Q: The target is UPF0147 protein B6U78_02595: MEKYEEIIKMMDALINDRTIPRNIRGAIDEAKNVLINSKDEEVVKISSAINILDEITNDPNMPLYARTRIWNIVSRLEEIRTKLEK
The starting nanobody, numbered sequentially like the target, is: QVQLVESGGGLVQAGGSLRLSCAASGRTSSIVQMGWFRQAQGKEREFVATILLFSGRTYYTNSVKGRFTISRDDATNTVYLQMNSLKPEDTAIYYCAAFKPYYYDDDEPKGGVDYWGQGTQVTVSS

Folding the sequences together gives this model.
């Protein structure tokens, strides 16, 4: 739980940013719920969240700053996943 | 505290290829992502390609998928953009970009880029 605290704050900032289209905010919320509520193993949860975020980065209506922030969240999730696999 | 130096731009005919390089120097340990943006005359700067340095995961804008490849030298903080099958619409100034970790409470400019290079001109003639 503590390991996701900063990432959840980063996701919440985007979820609450009304300049970001609703479908994109919804996908970020879905990824957050996977991290918090899924009963899967931690590595599987992280991989599922990353896949959700990957799909929305291709949306042409996404503001550039939101796209770069989502990529940063993916990078942080990948770092956590790597530490768990060791 | 990070300096980005692009090279490899120039004039090429449509269908041709170019390889851009971006060397990062300075406090590069704070950099988690690098990428390429471009700006055609009279247009806004747009995302082209990026690479997440921890994992090597890459992303591309739709118009360059299958033609451009971003890569890095694992031994250095250098990224490359291999541009194949170039079209006149690829004509632009290409900028290297580098990103520090994003934090929830950062007061960050639109785009989220922390460091820019000076740019290198790519001109594709028909």
């Amino acid at each position: 739980m503590e390991k996701y605290e900063e990432i959840i704050k980063m996701m919440d900032a985007l979820i609450n940013d009304r300049t970001i289209p609703r479908n994109i905010r919804g996908a970020i919320d879905e990824a957050k719920n996977v991290l918090i509520n899924s009963k899967d193993e931690e590595v599987v949860k992280i991989s599922s969240a990353i896949n959700i975020l990957d799909e929305i980065t291709n949306d042409p209506n996404m503001p550039l700053y939101a796209r770069t922030r989502i990529w940063n969240i993916v990078s942080r999730l990948e770092e956590i996943r790597t530490k768990l696999e060791k | 505290q990070v300096q980005l130096v692009e090279s490899g731009g120039g004039l090429v005919q449509a269908g041709g290829s170019l390889r851009l390089s971006c060397a990062a120097s300075g406090r590069t340990s704070s950099i988690v992502q690098m990428g390429w943006f471009r700006q055609a005359q009279g247009k806004e700067r747009e995302f082209v390609a990026t690479i997440l340095l921890f994992s090597g995961r890459t992303y591309y804008t739709n118009s360059v998928k299958g033609r451009f490849t971003i890569s890095r030298d694992d031994a250095t903080n250098t990224v490359y953009l291999q541009m194949n099958s170039l079209k006149p619409e690829d004509t632009a100034i290409y900028y290297c970009a580098a990103f520090k970790p994003y934090y929830y409470d950062d007061d960050e400019p639109k785009g989220g880029v922390d460091y820019w290079g000076q740019g290198t001109q790519v001109t594709v003639s028909s």
How does it sit?

A: The binder's Gln33, Phe47, Thr50 and Tyr59 surround target Trp71. CDR2 meets the target's acidic Asp54 and Glu78, while CDR3 spans helical surfaces around target Met10 and Asn72. All structures and outcomes here are computed predictions, untested by experiment.

Q: Binder Tyr59 hydrogen-bonds to target Asp54 and lies against Trp71. Could Y59F weaken the interaction?

A: Yes, it is predicted to, and no reliable pose emerges. Phenylalanine lacks only the hydroxyl, so that hydrogen bond probably matters.

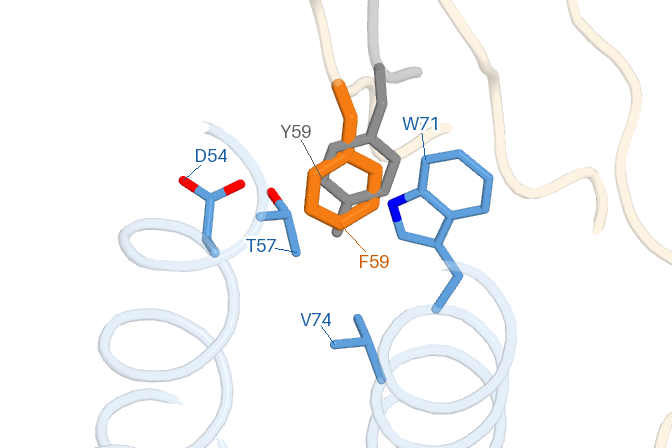
Y59F near target Asp54 and Trp71, with the old side chain gray, the new orange and target residues blue. These views use one predicted model apiece and draw its polar contacts as dashes; the text follows the consensus of the predictions, so the two can differ.

Q: Binder Leu52 touches target Val74 and Ser75; binder Arg57 forms salt bridges with Asp54 and Glu78. Does L52W/R57S outperform the baseline, our best design so far?

A: No, it is expected to underperform. Its placement is uncertain, but crowding or lost charge pairing could be responsible.

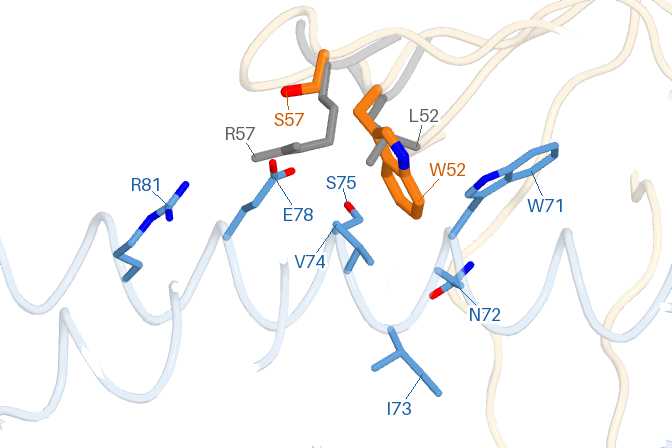
L52W/R57S overlaid on the earlier pose, near target Val74, Ser75 and Glu78.

Q: In CDR3, Tyr102 contacts target Met10, Arg69 and Asn72. With Y102F, should we expect improvement?

A: No, expect no meaningful change, so the baseline stays. Phenylalanine keeps those contacts and adds a backbone hydrogen bond with target Arg76. The hydroxyl seems dispensable.

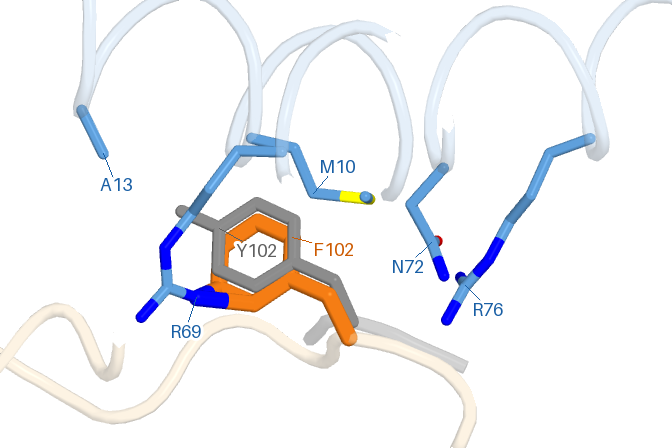
Y102F beside target Met10, Arg69, Asn72 and Arg76.

Q: In CDR2, Phe54 rests on target Glu78, Glu79 and Thr82. Verdict on F54S?

A: Predicted detrimental, with no dependable pose. A ring can cover the carbon stems of glutamates, which serine is probably too small to do.

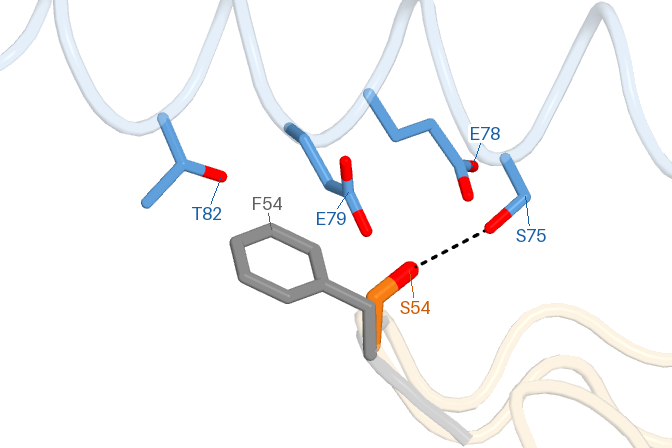
F54S beside target Glu78, Glu79 and Thr82.

Q: Binder Leu52 sits against target Val74 and Ser75, and binder Lys110 grazes target Tyr65. Could L52W/K110I weaken the interaction?

A: Yes, a large weakening is predicted, and the new contacts are unclear. Tryptophan may be too bulky, though this step doesn't isolate it.

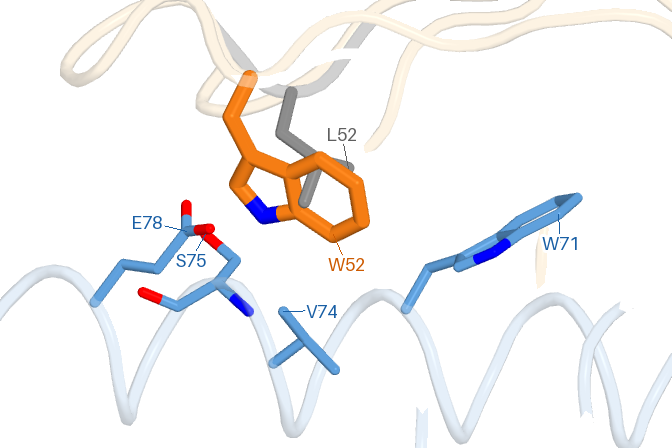
L52W beside target Trp71, Val74 and Ser75.

Q: R57Y/Y102N replaces the arginine bridging target Asp54 and Glu78, and the ring on target Met10. Does it outperform the baseline?

A: No, it is modelled as far worse and cannot be placed reliably. Lost salt bridges and reduced packing may both contribute.

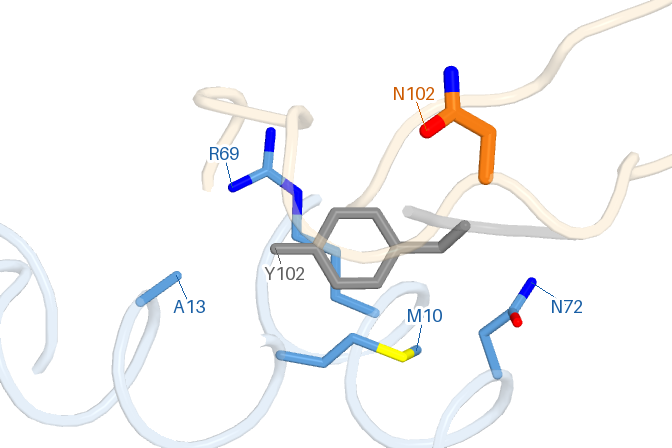
Y102N overlaid on the earlier pose, near target Met10, Arg69 and Asn72.

Q: In CDR3, Phe99 leans on target Thr68. If we introduce F99N, should the binder improve?

A: Yes, improvement is expected, and this becomes the baseline. Asn99 hardly reaches Thr68, but binder Gln33 now hydrogen-bonds to that threonine's backbone, and binder Gly112 gains a backbone bond with it. Removing the ring may let these neighbours settle closer.

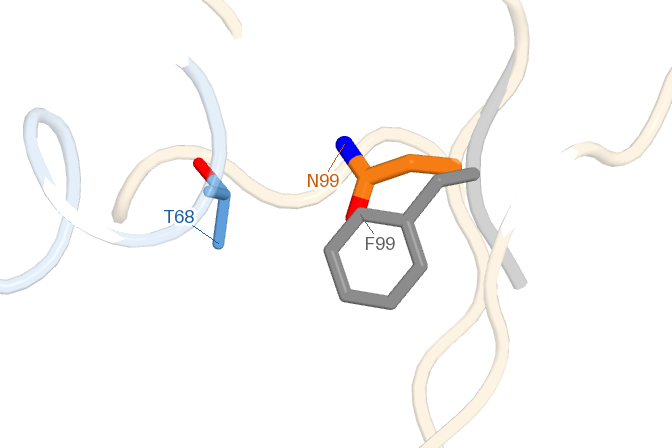
F99N beside target Thr68.

Q: Binder Arg57 pairs with target Asp54 and Glu78, while binder Tyr103 touches target Glu6. Verdict on R57Y/Y103F?

A: Strongly detrimental in the prediction, with no trustworthy pose. Neutral tyrosine cannot form salt bridges, a plausible cause, although Y103F may contribute.

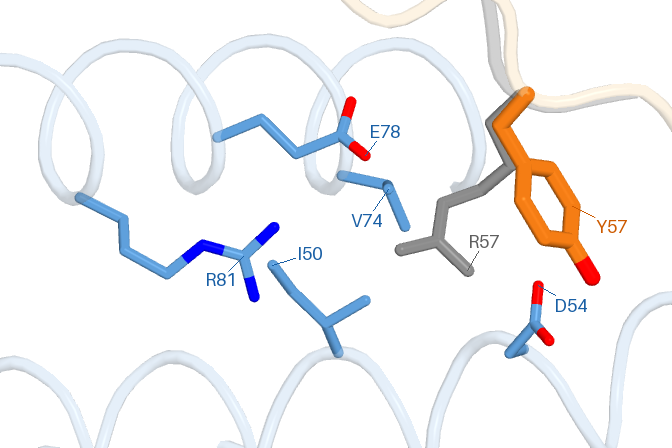
R57Y overlaid on the earlier pose, near target Asp54, Glu78 and Arg81.

Q: Binder Leu52 now contacts target Trp71 and Val74, and Tyr103 still meets target Glu6. Could L52H/Y103R weaken the interaction?

A: Yes, predicted binding falls sharply, leaving the pose unresolved. Polar histidine may suit that hydrophobic patch poorly, but its effect can't be separated from the arginine's.

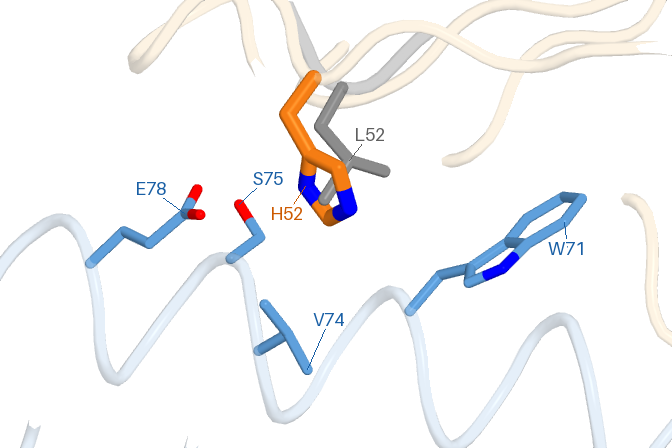
L52H beside target Trp71 and Val74.

Q: Binder Lys100 and Tyr102 both make backbone hydrogen bonds with target Asn72; the tyrosine also touches Met10 and bonds to Arg69. Does K100Q/Y102Q outperform the baseline?

A: Yes, it is predicted to, and both edits carry forward. Gln100 only brushes Asn72. Gln102 hydrogen-bonds to target Thr68, lies against Arg69 and Asn72, and makes a backbone bond with Arg76. Binder Tyr104 gains a backbone bond with target Glu6. Glutamine at 102 may suit these polar neighbours, though neither edit is isolated.

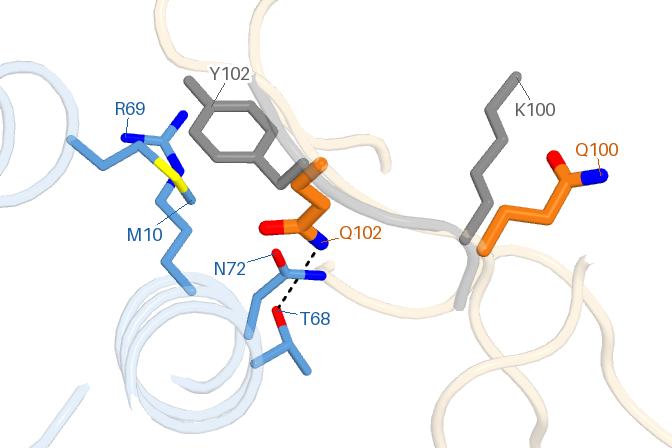
K100Q/Y102Q beside target Met10, Thr68, Arg69 and Asn72.

Q: Binder Phe54 covers target Glu78, Glu79 and Thr82, and binder Ser55 hydrogen-bonds to Glu78. Should we expect F54Y/S55A to improve things?

A: No, expect a steep decline, without a clear pose. Alanine cannot make serine's side-chain bond, and tyrosine's added hydroxyl may fit poorly.

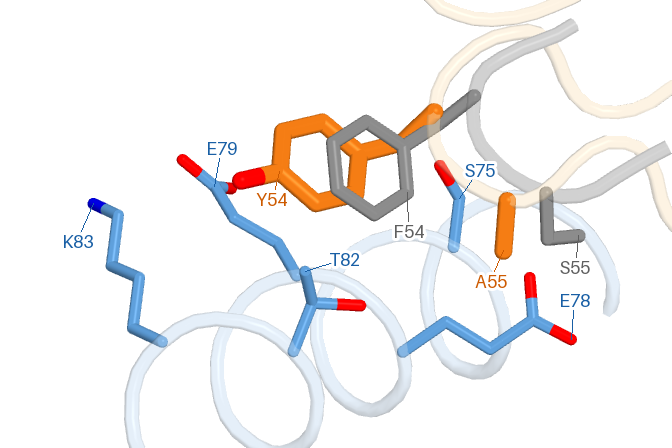
F54Y/S55A beside target Glu78, Glu79 and Thr82.

Q: Binder Ser55 and Arg57 both hold target Glu78, and the arginine also pairs with Asp54. Verdict on S55Y/R57E?

A: Computed to be strongly detrimental. The geometry is uncertain, but glutamate probably repels those acids, and tyrosine may crowd serine's spot.

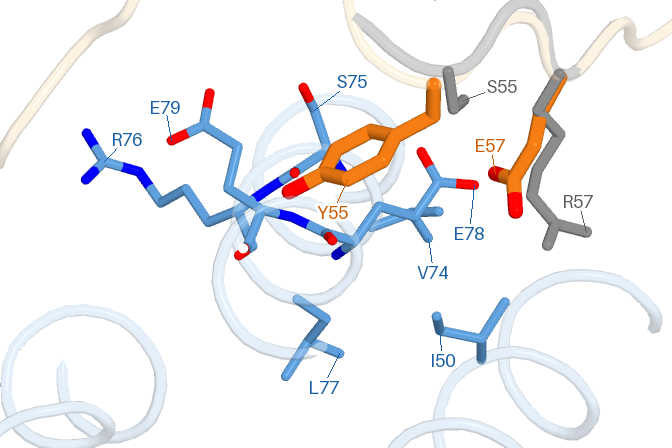
S55Y/R57E overlaid on the earlier pose, near target Ile50, Ser75 and Glu78.

Q: F54V/Q102P replaces the ring on target Glu78, Glu79 and Thr82, and the glutamine bonded to target Thr68 and Arg76. Could it weaken the interaction?

A: Yes, greatly, according to the prediction, which offers no firm pose. Valine has less reach, while proline restricts the loop and lacks a backbone NH; either could hurt.

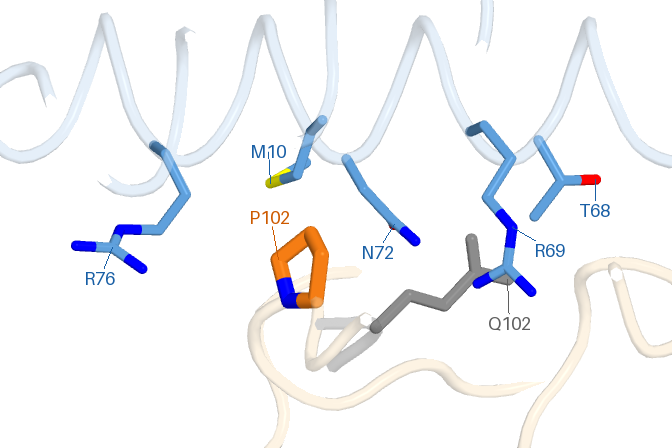
Q102P beside target Thr68, Arg69, Asn72 and Arg76.

Q: In CDR1, Gln33 touches target Trp71 and bonds to Thr68's backbone; binder Gln100 skims target Asn72. Does Q33A/Q100K outperform the baseline?

A: Yes, by a wide predicted margin, so it becomes the baseline. Ala33 loses the hydrogen bond but still touches Trp71, and the restored Lys100 scarcely meets Asn72. Binder Phe37 gains contact with Trp71, Arg57 with target Ile50, and Gln102 adds a backbone bond with Asn72, while some CDR2 packing on target Ser75 and Glu78 is lost. Alanine may let Trp71 nestle closer, but the lysine could also contribute.

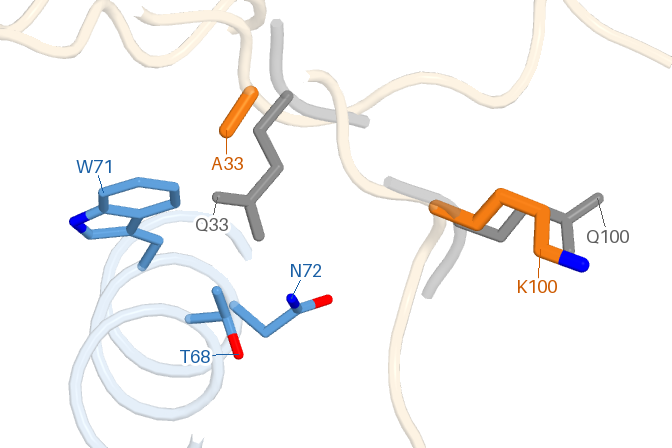
Q33A/Q100K beside target Thr68, Trp71 and Asn72.

Q: Binder Ser55 bonds to target Glu78; binder Tyr59 bonds to target Asp54 and touches Thr57 and Trp71. If we introduce S55T/Y59S, should the binder improve?

A: No, expect a large decline and an ill-defined pose. Serine probably cannot span tyrosine's distance, and threonine's extra methyl may interfere.

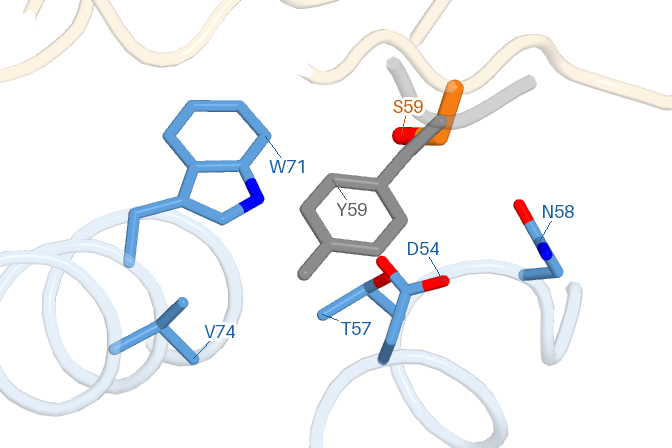
Y59S beside target Asp54, Thr57 and Trp71.

Q: Binder Tyr59 has those same contacts, while Tyr103 now touches target Arg76 and makes a backbone bond with Arg69. Verdict on Y59N/Y103N?

A: Predicted to be very detrimental. No convincing pose shows why, but losing two rings plausibly strips away packing.

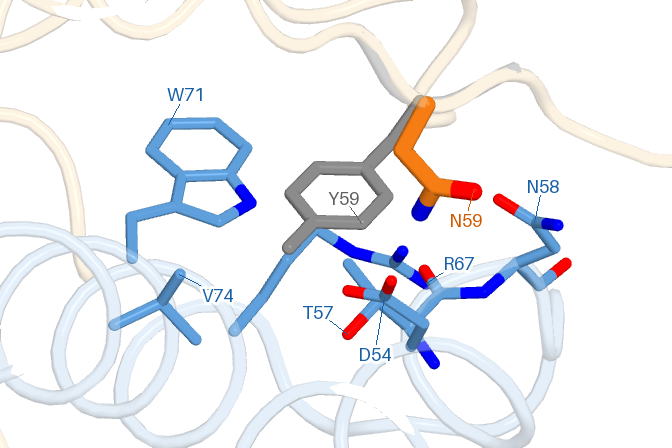
Y59N overlaid on the earlier pose, near target Asp54, Thr57 and Trp71.

Q: Binder Phe54 still lies across target Glu78, Glu79 and Thr82. Could F54L weaken the interaction?

A: Yes, a major weakening is expected, with placement uncertain. Leucine is also hydrophobic, so the ring's size and flat shape probably matter.

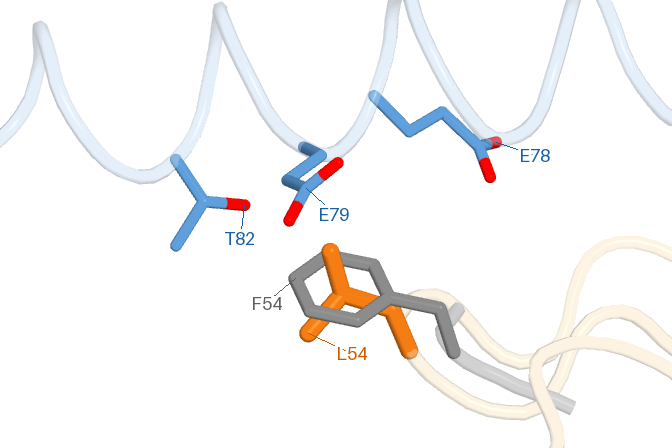
F54L beside target Glu78, Glu79 and Thr82.

Q: Which design is best overall?

A: The one carrying Q33A/F99N/Y102Q, with Lys100 restored. It is predicted to be far better than the start, with moderate confidence in its interface: QVQLVESGGGLVQAGGSLRLSCAASGRTSSIVAMGWFRQAQGKEREFVATILLFSGRTYYTNSVKGRFTISRDDATNTVYLQMNSLKPEDTAIYYCAANKPQYYDDDEPKGGVDYWGQGTQVTVSS

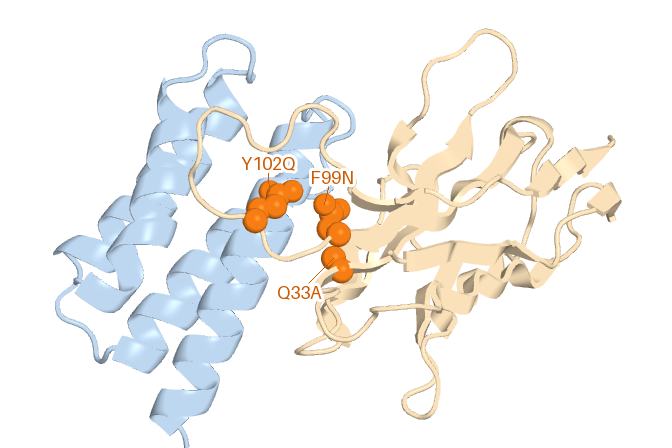
The final complex, with the target pale blue, the binder pale orange and side chains that differ from the start as orange spheres.

Q: What does this target want from a binder?

A: The predictions favor keeping CDR2's Phe54 ring over target Glu78, Glu79 and Thr82, and its Tyr59 hydroxyl on target Asp54. Paired edits suggest, less directly, a positive Arg57 between the target's acids, a small hydrogen-bonding Ser55, and a medium hydrophobic Leu52 against target Trp71 and Val74.

Near target Thr68 and Trp71, they favor smaller binder side chains: polar Asn99 and, on evidence from paired edits, compact Ala33 and hydrogen-bonding Gln102. They argue against shrinking CDR2's aromatics, removing or reversing the charge at binder position 57, and putting bulky or polar residues at 52.